# A nanobody on a DUF11 domain, one variant at a time

We began with a nanobody of 124 residues and a target from Gammaproteobacteria, a protein containing a DUF11 domain.

Target: MIKKLTLALSLALMSTFVSAEVTLTNSMFEVVTITAADGSTTDQWQKPDKLVPGERVGYQVEVNNQGTEPAADIVIANPIPEHTEYVQDSAKGLGTQIEFSVDNGKTFALPAQLFVEQNGERVQAQAADYTQVRWKLNQPLAAGTSLTVQYIVKIK

Starting nanobody: QVQLQESGGGLVQAGGSLKLSCTASGLVSSIDEMGWFRQIARKKREFVASIIIGTDVTNYLDSVKGRFIISRDDAKNTLYLQMNSLKPEDTAVYYCAALVSPRGGDPDSAPLYWGQGTQVTVSS

Here is the predicted structure of the unmutated complex.
């Protein structure tokens, strides 16, 4: 029984270490709107230069499984930074379920199921109320592979 | 309103190749991300590959990485899946999917649109 424990050495310890081999890498970008002559717009993601109120910041979050086993039940969770506001509908990641929190990660739900109290009444939360975003992968992440998701915030 | 029409499925020998196409019509400017899913008989649809519009970030199911290549032709509003080194395990109905963002900030989850599917059969 005990050893199963296997010592420190053994690996039983290593099974937790395999779980710890999933890493997250955040990349930060300035997101600017480019308007064409015909009035159409697109977003360009570029190296950050000046990050002042009103500017948009894009995050790309890469989850990487550096281990030797598939990792099931992967959840990517990131804060909506203080002094920023989540840009509505900006979270992307097909192959995941995207949820948000309004209570600093205590609970997560789809936008239609999120509420906040305003003037004593319960009202549906808006993007400005979001405090975190979360992606739950629909399938295990295979050893040696990665998946990247993204979202945008606006500096207040 | 987005409509997706897949084409390019068929019967192919193991080791062969197929290229799937998915043409989008309707409110195509609202599409934020496109991808491919597949459904093996009696199983849930599983994610295969995706591309985020604008940044061109791609993601792949591990078992197809290195064999399948997702790409887009923005001028034609067409998504492709080049499938190489096909295996019998790749036999499935392949569905194109598009994630769209409603303008004005709808608190509901963004709508996900599906094509009708195209059958890919890989014989051994």
């Amino acid at each position: 029984m005990i050893k199963k424990l296997t010592l420190a050495l053994s690996l039983a310890l290593m099974s937790t270490f395999v779980s710890a081999e999933v890493t997250l890498t955040n990349s930060m970008f300035e997101v600017v709107t480019i308007t064409a002559a015909d009035g159409s717009t697109t977003d360009q993601w570029q190296k950050p230069d000046k990050l002042v109120p009103g500017e948009r910041v894009g995050y790309q979050v890469e989850v990487n499984n550096q281990g030797t086993e598939p990792a099931a039940d992967i959840v990517i969770a990131n804060p909506i930074p203080e002094h920023t506001e989540y840009v509505q509908d900006s979270a992307k990641g097909l192959g995941t379920q995207i949820e948000f929190s309004v209570d600093n990660g205590k609970t997560f739900a789809l936008p239609a199921q999120l509420f906040v109290e305003q003037n004593g009444e319960r009202v549906q939360a808006q993007a400005a109320d979001y405090t975190q975003v979360r992606w739950k992968l629909n399938q295990p992440l295979a050893a040696g592979t990665s998946l990247t998701v993204q979202y945008i915030v606006k500096i207040k | 309103q987005v409509q997706l029409q897949e084409s390019g499925g068929g019967l192919v020998q193991a080791g062969g190749s197929l290229k799937l196409s998915c043409t989008a019509s309707g409110l195509v400017s609202s599409i934020d991300e496109m991808g491919w899913f597949r459904q093996i008989a009696r199983k849930k649809r599983e994610f295969v590959a995706s591309i985020i519009i604008g940044t061109d970030v791609t993601n792949y199911l591990d078992s197809v990485k290195g064999r399948f290549i997702i790409s887009r032709d923005d001028a034609k509003n067409t998504l492709y899946l080049q499938m190489n080194s096909l295996k019998p395990e790749d036999t499935a109905v392949y569905y194109c999917a598009a994630l769209v963002s409603p303008r004005g900030g709808d608190p509901d989850s963004a709508p996900l649109y599906w094509g009708q599917g195209t059958q890919v059969t890989v014989s051994s």

Structures and outcomes alike were computed, not measured, so any of the binding effects described here could be wrong.

In the starting model, the nanobody sat against target strands and the loops beside them. From CDR1, Asp32 formed a salt bridge with target Lys92, and the side chain of Glu33 hydrogen-bonded to the backbone of target Gly93 and Leu94. CDR2 lay along the strands: Ser50 rested on Leu94, Ile52 on Lys92 and Gln150, Thr55 on Trp45 with a hydrogen bond to Gln150, and Val57 on Thr148. Asn59 sat against Leu147, and its side chain hydrogen-bonded to the backbone of Thr148. Two framework residues helped: Phe47 covered Leu94 and Gly95, and Asp62 met Ala142 and Thr145. CDR3 touched the edge, with Pro102 on Asp89 and Pro107 on Gln124.

Each variant was compared with the parent, the best design so far. A variant predicted to bind better became the next parent; otherwise the parent stayed.

## p.Thr55Ser/p.Ser101Gly

In the p.Thr55Ser/p.Ser101Gly variant, the predicted bond with the target was weaker than in the parent, which stayed in place. In the parent, CDR2 Thr55 lay on target Trp45 and hydrogen-bonded to Gln150, while CDR3 Ser101 only grazed Asp89 and Lys92. The variant's binding position could not be modelled confidently, so its new contacts are unknown. Serine keeps threonine's hydroxyl but lacks its methyl group, which may have cost some cover over the tryptophan. The two substitutions were not separated.

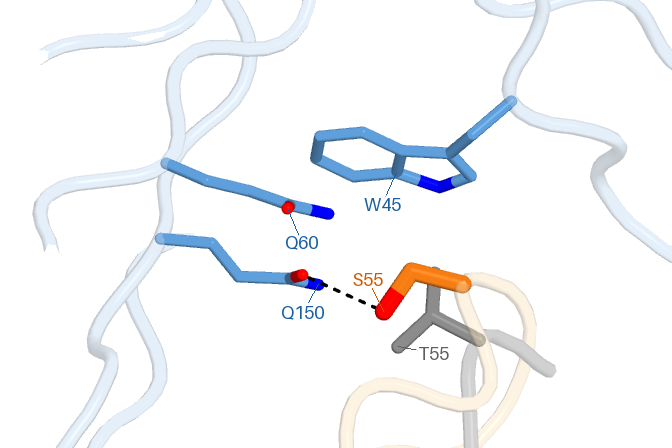
Close-up of p.Thr55Ser with target residues Trp45, Gln60 and Gln150; the old side chain is gray, the new one orange and the target's residues blue. These views use one predicted model apiece and draw its polar contacts as dashes; only those that persist from model to model count as bonds in the text.

## p.Leu99Ala/p.Leu112Ile

With p.Leu99Ala/p.Leu112Ile introduced into the binder, binding to the target was expected to improve. Both substitutions were carried forward in a new parent. These CDR3 leucines had each made only light contact with target Leu94. Ala99 still did, but Ile112 now sat firmly against it. Nonpolar isoleucine suits a leucine surface, and that closer contact may have contributed to the gain, though the pair was tested only together.

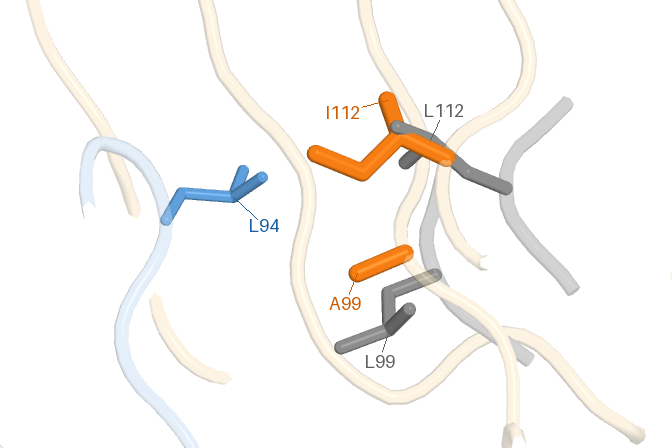
Close-up of p.Leu99Ala and p.Leu112Ile beside target Leu94.

## p.Asn59Thr/p.Ser101Lys

According to the structural model, p.Asn59Thr/p.Ser101Lys greatly decreased binding to the target, and the parent was kept. Asn59, in CDR2, had lain against target Leu147 while its side chain hydrogen-bonded to the backbone of Thr148. Ser101 had touched Asp89 lightly. On paper, a lysine near that aspartate offers opposite charge, but the model found no dependable placement for the variant. One possible reason for the drop is that threonine lacks asparagine's amide group, though Lys101 may share the blame.

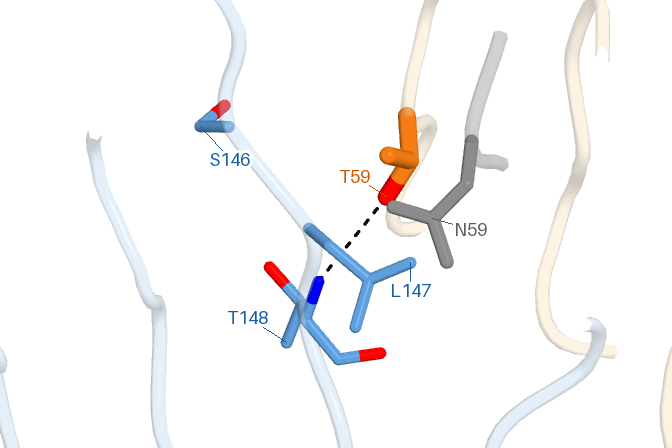
Close-up of p.Asn59Thr with target residues Ser146, Leu147 and Thr148.

## p.Ile52Lys/p.Asn59Ser

In the p.Ile52Lys/p.Asn59Ser variant, the predicted bond with the target was far weaker than in the parent, which remained. Both residues belong to CDR2. Ile52 had rested on target Lys92 and Gln150; Asn59 had its contact with Leu147 and its hydrogen bond to the backbone of Thr148. How the variant would sit was left unresolved. Lysine at 52 would bring a positive charge towards the target's own Lys92, a likely source of repulsion, but the serine at 59 was changed at the same time.

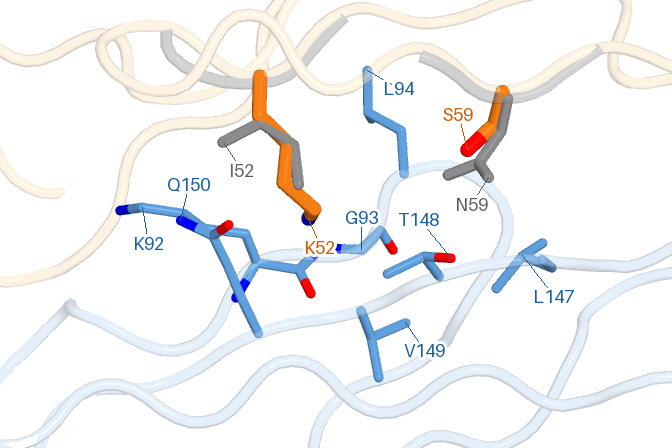
The p.Ile52Lys/p.Asn59Ser variant laid onto the earlier design's pose, with target residues including Lys92, Leu94, Leu147, Thr148 and Gln150.

## p.Ser101Gly/p.Arg103Asn

With p.Ser101Gly/p.Arg103Asn introduced into the binder, binding to the target was predicted to improve. Gly101 and Asn103 joined Ala99 and Ile112 in the new parent. In CDR3, Ser101 and Arg103 had each brushed target Asp89. Gly101 now lightly touched both Asp89 and Lys92, while Asn103 had no lasting contact. Elsewhere, binder Glu33 gained contact with target Lys92, a pairing of opposite charges that may have helped. Otherwise, the contacts give little reason for the gain, especially as an arginine near an aspartate had been given up.

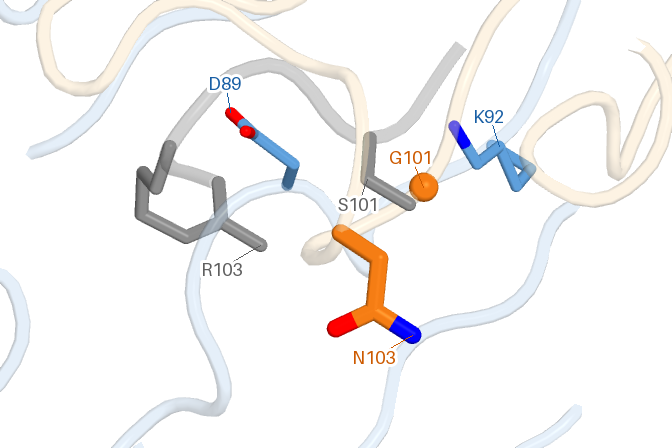
Close-up of p.Ser101Gly and p.Arg103Asn with target Asp89 and Lys92, the old binder laid onto the new pose.

## p.Pro107Ile/p.Asp108Tyr

According to the structural model, p.Pro107Ile/p.Asp108Tyr decreased binding to the target, so the parent stayed. Neither CDR3 residue had held a steady contact in the parent. In the variant, the backbone of Ile107 hydrogen-bonded to target Gln88, and Tyr108 lay against Gln124. Those are additions, so the contacts do not explain the predicted loss. The case is a useful caution: new contacts at the rim need not mean stronger predicted binding.

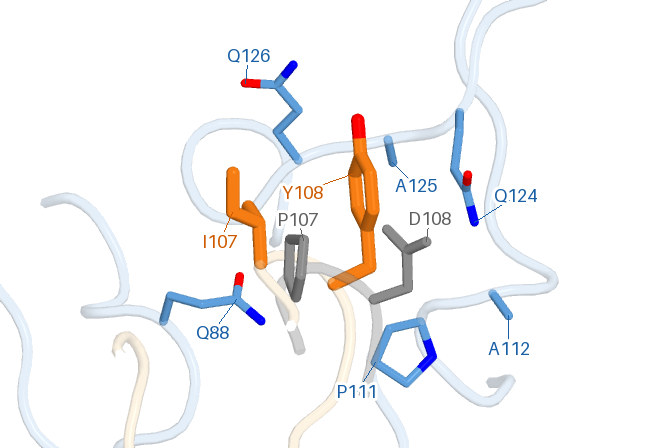
Close-up of p.Pro107Ile and p.Asp108Tyr with target residues including Gln88, Pro111 and Gln124.

## p.Pro102Ser/p.Gly105Leu

In the p.Pro102Ser/p.Gly105Leu variant, the predicted bond with the target was far weaker than in the parent, which was retained. In CDR3, Pro102 had lightly touched target Val87, Gln88 and Asp89, and Gly105 had lightly touched Asp89. The variant gave no trustworthy docked arrangement. Leucine is much bulkier than glycine and nonpolar beside a charged aspartate, so it may have been the poorer match. That remains a guess, because the serine came with it.

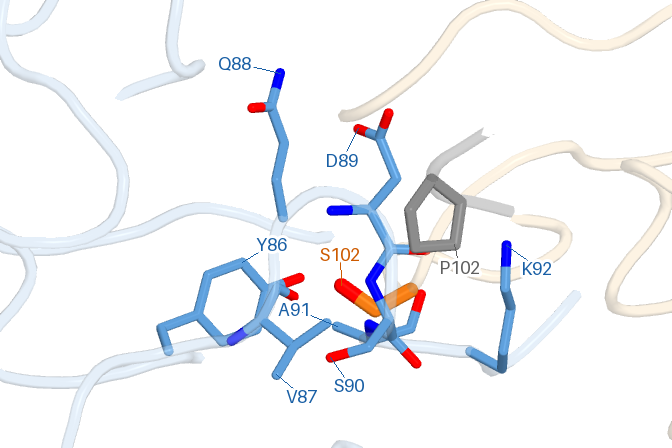
The p.Pro102Ser substitution laid onto the earlier design's pose, with target residues including Val87, Gln88, Asp89 and Ala91.

## p.Asn59Leu/p.Ser109Tyr

With p.Asn59Leu/p.Ser109Tyr introduced into the binder, binding to the target was expected to weaken greatly, and the parent held. CDR2 Asn59 was still against target Leu147 and hydrogen-bonded to the backbone of Thr148; CDR3 Ser109 had no steady partner. The variant's pose was too uncertain to read. Leucine could favor Leu147, but its side chain cannot form a hydrogen bond, so the link to Thr148 would be lost. Tyr109 may also have contributed.

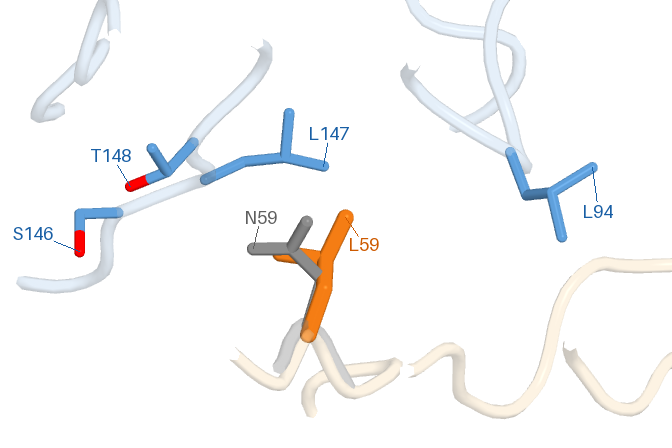
The p.Asn59Leu substitution laid onto the earlier design's pose, with target Leu94, Ser146, Leu147 and Thr148.

## p.Glu33Asp/p.Val100Phe

According to the structural model, p.Glu33Asp/p.Val100Phe greatly decreased binding to the target; the parent was unchanged. CDR1 Asp33 kept the hydrogen bonds to the backbone of target Gly93 and Leu94, and its contact with Leu94, but no longer rested on Lys92 or Gly93. In CDR3, Val100 had a backbone hydrogen bond to Lys92 that Phe100 lacked. The whole pose moved: Phe47 left Leu94 and Gly95, Asp62 exchanged Ala142 for Gly144, and Pro102 reached Ile98. Aspartate is shorter than glutamate, which may account for the reduced contact at 33.

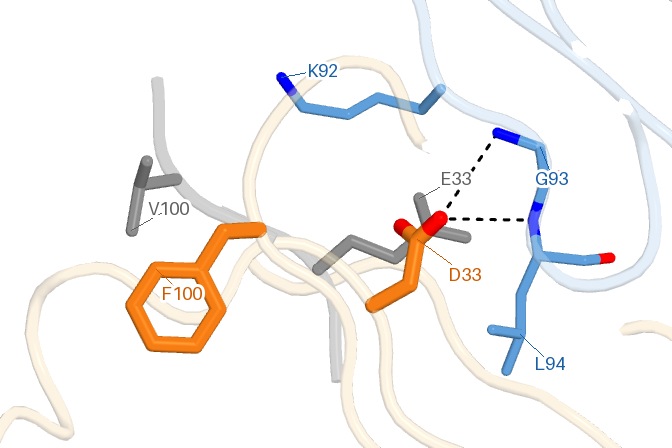
Close-up of p.Glu33Asp and p.Val100Phe with target Lys92, Gly93 and Leu94.

## p.Glu33Pro/p.Pro102Ser

In the p.Glu33Pro/p.Pro102Ser variant, the predicted bond with the target was far stronger than in the parent. Pro33 and Ser102 were carried forward. CDR1 Pro33 gave up glutamate's hydrogen bonds but still covered target Lys92 and Leu94. CDR3 Ser102 now lay on Asp89, Ala91 and Ile98, and its side chain hydrogen-bonded to the backbone of Ala91.

The pose shifted too. Phe47 moved from Leu94 and Gly95 to Thr145, Ile52 reached Thr148, and Asn59 hydrogen-bonded to the backbone of Ser146. The salt bridge between binder Asp32 and target Lys92 disappeared. Nonpolar proline may suit Leu94 better than a charged side chain does, but the contributions of 33 and 102 cannot be separated.

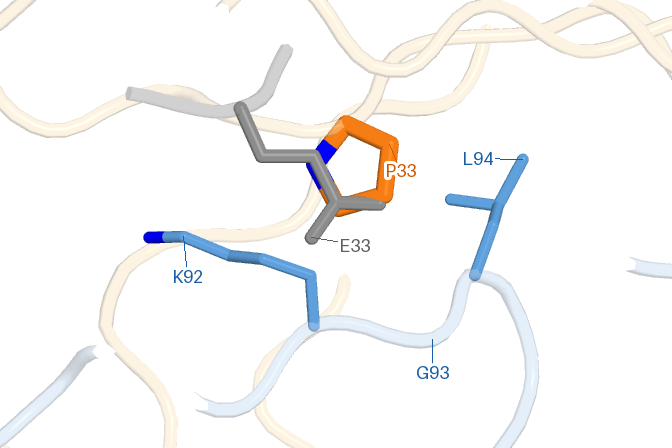
Close-up of p.Glu33Pro with target Lys92, Gly93 and Leu94.

## p.Ser109Thr/p.Ile112Trp

With p.Ser109Thr/p.Ile112Trp introduced into the binder, binding to the target was predicted to weaken greatly, and the parent stayed. Residue 109 had no steady contact before or after. In CDR3, Ile112 had sat on target Leu94; Trp112 lay on Gly95 instead, and Pro33 lost its contact with Lys92. Tryptophan is much larger than isoleucine and may have been too big for the place beside Leu94.

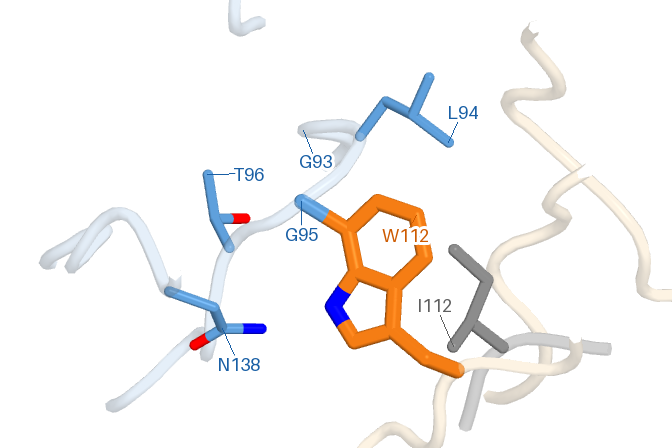
Close-up of p.Ile112Trp with target residues including Leu94, Gly95 and Asn138.

## p.Gly35Pro/p.Ser50Gln

According to the structural model, p.Gly35Pro/p.Ser50Gln greatly decreased binding to the target, leaving the parent in place. CDR1 Gly35 had come just within reach of target Leu94, and CDR2 Ser50 had rested on it. No reliable pose emerged for the variant. Both replacements are larger than the originals, so crowding near Leu94 is a plausible cause, with no way to divide it between them.

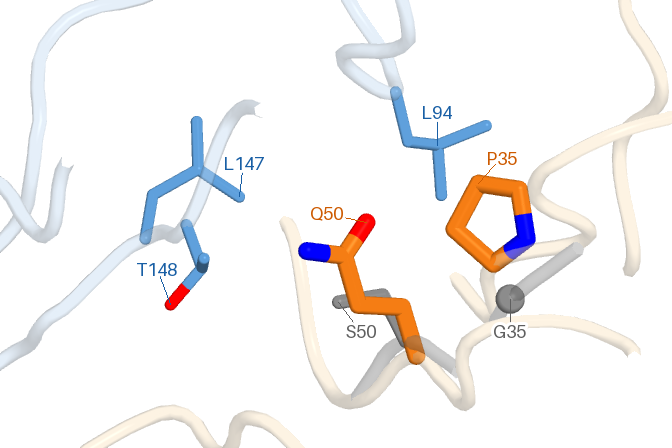
The p.Gly35Pro/p.Ser50Gln variant laid onto the earlier design's pose, with target Leu94, Leu147 and Thr148.

## p.Thr55Pro/p.Ile112Phe

In the p.Thr55Pro/p.Ile112Phe variant, the predicted bond with the target was far weaker than in the parent, which was kept. CDR2 Pro55 still covered target Trp45 but lost the hydrogen bond to Gln150, as proline's side chain cannot make one. CDR3 Phe112 stayed on Leu94. The pose shifted, and Asn59 traded a hydrogen bond to the backbone of Ser146 for one to its side chain. Asp62's backbone hydrogen bond moved from Thr145 to the backbone of Gly144. The lost bond at 55 may have mattered, but Phe112 cannot be cleared.

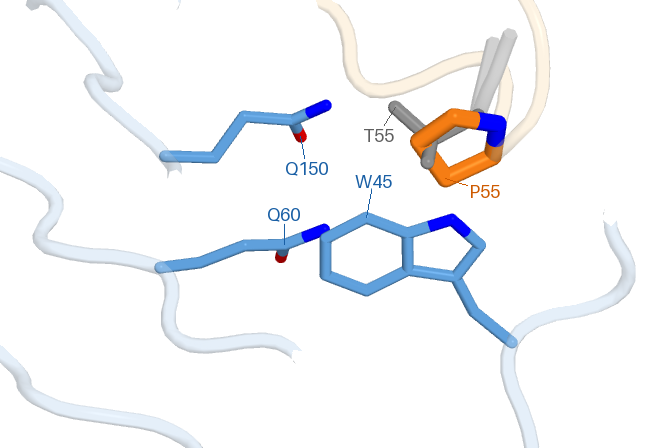
Close-up of p.Thr55Pro with target Trp45, Gln60 and Gln150.

## p.Pro33Ser/p.Ile52Ala

With p.Pro33Ser/p.Ile52Ala introduced into the binder, binding to the target was expected to weaken greatly, so the parent remained. CDR1 Pro33 had covered target Lys92 and Leu94, and CDR2 Ile52 had lain on Thr148 and Gln150. The variant could not be placed with confidence. Serine is more polar than proline, and alanine smaller than isoleucine, so together they probably offered less nonpolar surface.

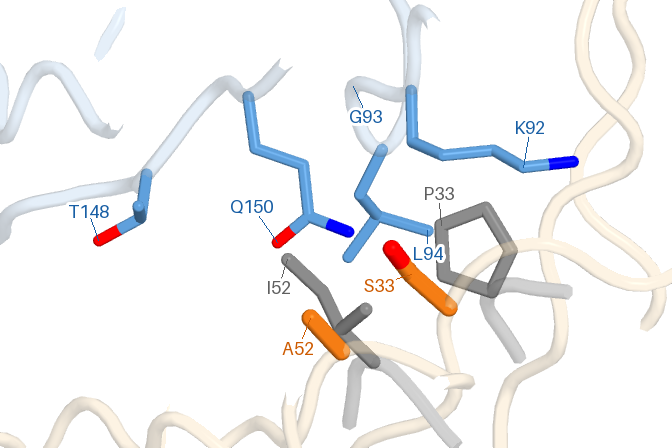
Close-up of p.Pro33Ser and p.Ile52Ala with target residues including Lys92, Leu94, Thr148 and Gln150.

## p.Gly35Ala/p.Ser50Ala

According to the structural model, p.Gly35Ala/p.Ser50Ala greatly decreased binding to the target, and the parent stood. Ala35 touched target Leu94 as faintly as Gly35 had, while Ala50 kept only a slight touch where Ser50 had sat firmly. Pro33 also lost Lys92, and the hydrogen bonds of Asn59 and Asp62 shifted around Ser146, Thr145 and Gly144. The weaker hold on Leu94 may be part of the reason, but small contact changes hardly account for so large a drop.

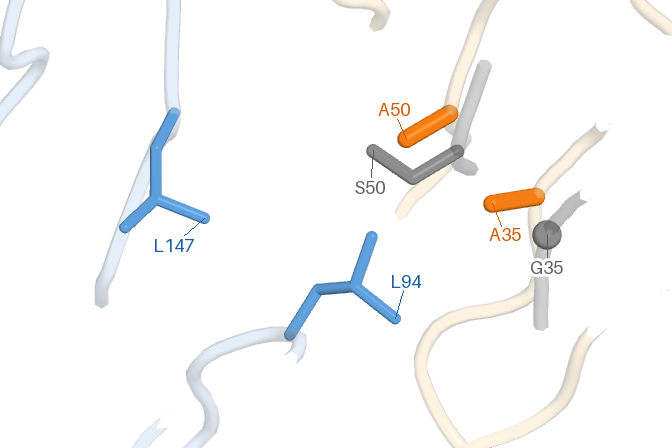
Close-up of p.Gly35Ala and p.Ser50Ala with target Leu94 and Leu147.

## p.Gly54Thr/p.Ser102Phe

In the p.Gly54Thr/p.Ser102Phe variant, the predicted bond with the target was far weaker than in the parent, which was retained. CDR2 Gly54 had skimmed target Asp43. CDR3 Ser102 had lain on Asp89, Ala91 and Ile98, with its side chain hydrogen-bonded to the backbone of Ala91. The variant's pose stayed unclear. Phenylalanine's side chain cannot replace that hydrogen bond and is far larger, which may explain some of the loss; Thr54 is a second suspect.

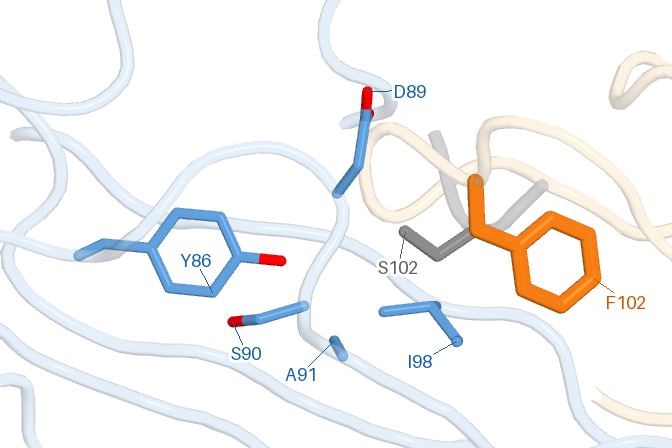
Close-up of p.Ser102Phe with target residues including Asp89, Ala91 and Ile98.

## p.Pro33Glu/p.Thr55Ser

With p.Pro33Glu/p.Thr55Ser introduced into the binder, binding to the target was predicted to weaken greatly, and the parent was kept. Glu33 regained hydrogen bonds to the backbone of target Gly93 and Leu94, and Asp32 recovered its salt bridge with Lys92. Ser55 kept both the contact with Trp45 and the hydrogen bond to Gln150. Yet the pose shifted, and Phe47 lost Thr145, Ile52 lost Thr148, and Asn59 lost its hydrogen bond to the backbone of Ser146. Charged glutamate may suit Leu94 less well than proline, and the polar bonds it restored did not make up the difference in the prediction.

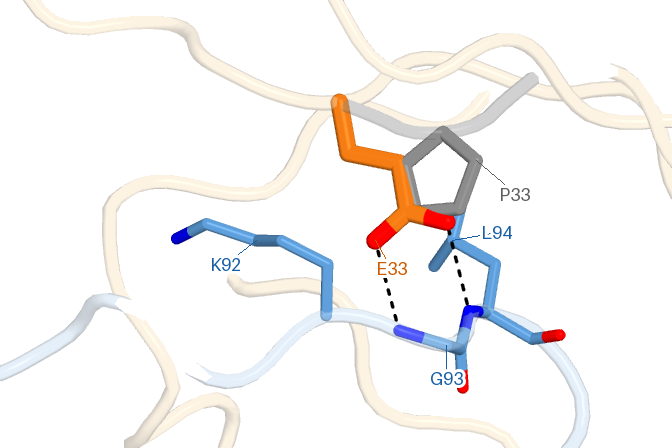
Close-up of p.Pro33Glu with target Lys92, Gly93 and Leu94.

## The final design

The best design overall was the parent set by p.Glu33Pro/p.Pro102Ser, which also carried Ala99, Gly101, Asn103 and Ile112. Its predicted binding was far stronger than the starting design's, and its modelled interface was confident.

Final nanobody: QVQLQESGGGLVQAGGSLKLSCTASGLVSSIDPMGWFRQIARKKREFVASIIIGTDVTNYLDSVKGRFIISRDDAKNTLYLQMNSLKPEDTAVYYCAAAVGSNGGDPDSAPIYWGQGTQVTVSS

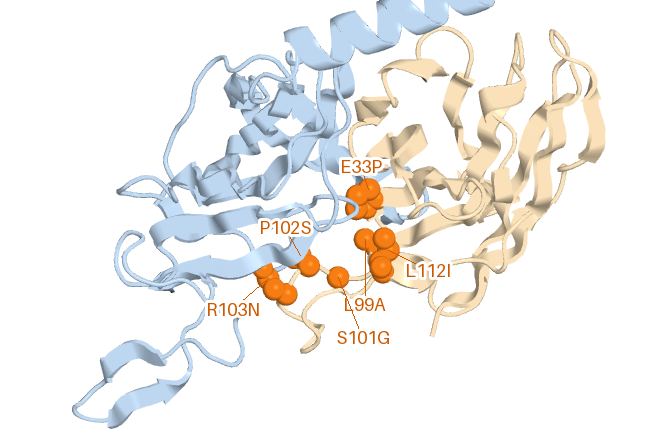
The whole final complex, with the target pale blue, the binder pale orange and the side chains that differ from the start shown as orange spheres.

## What this target wants from a binder

The predictions favor a compact, mostly nonpolar group around target Leu94: proline at 33, serine at 50 and isoleucine at 112. Asp, Glu and Ser at 33 all accompanied large predicted losses, as did Gln and Ala at 50, and Trp and Phe at 112. Glycine at 35 is also favored over proline or alanine, though 35 and 50 were always changed together.

Along the strands, the predictions favor isoleucine at 52, facing Thr148 and Gln150, and asparagine at 59, which combines contact with Leu147 and hydrogen bonds around Ser146 and Thr148. Thr, Ser and Leu at 59 all fared far worse, always with a partner substitution. Threonine at 55 covers Trp45 and bonds to Gln150; serine can do both in the model, so its case against is weaker than proline's.

At the loop edge, serine at 102 is favored beside Asp89, Ala91 and Ile98, but only in the company of Pro33; with Leu105 it sat in a poor variant. Phenylalanine there is best avoided.

More broadly, the predictions advise against bulk near Leu94, positive charge near Lys92, and trusting added rim contacts or a restored salt bridge by themselves. Because every variant paired two substitutions, testing them singly would be the natural next step.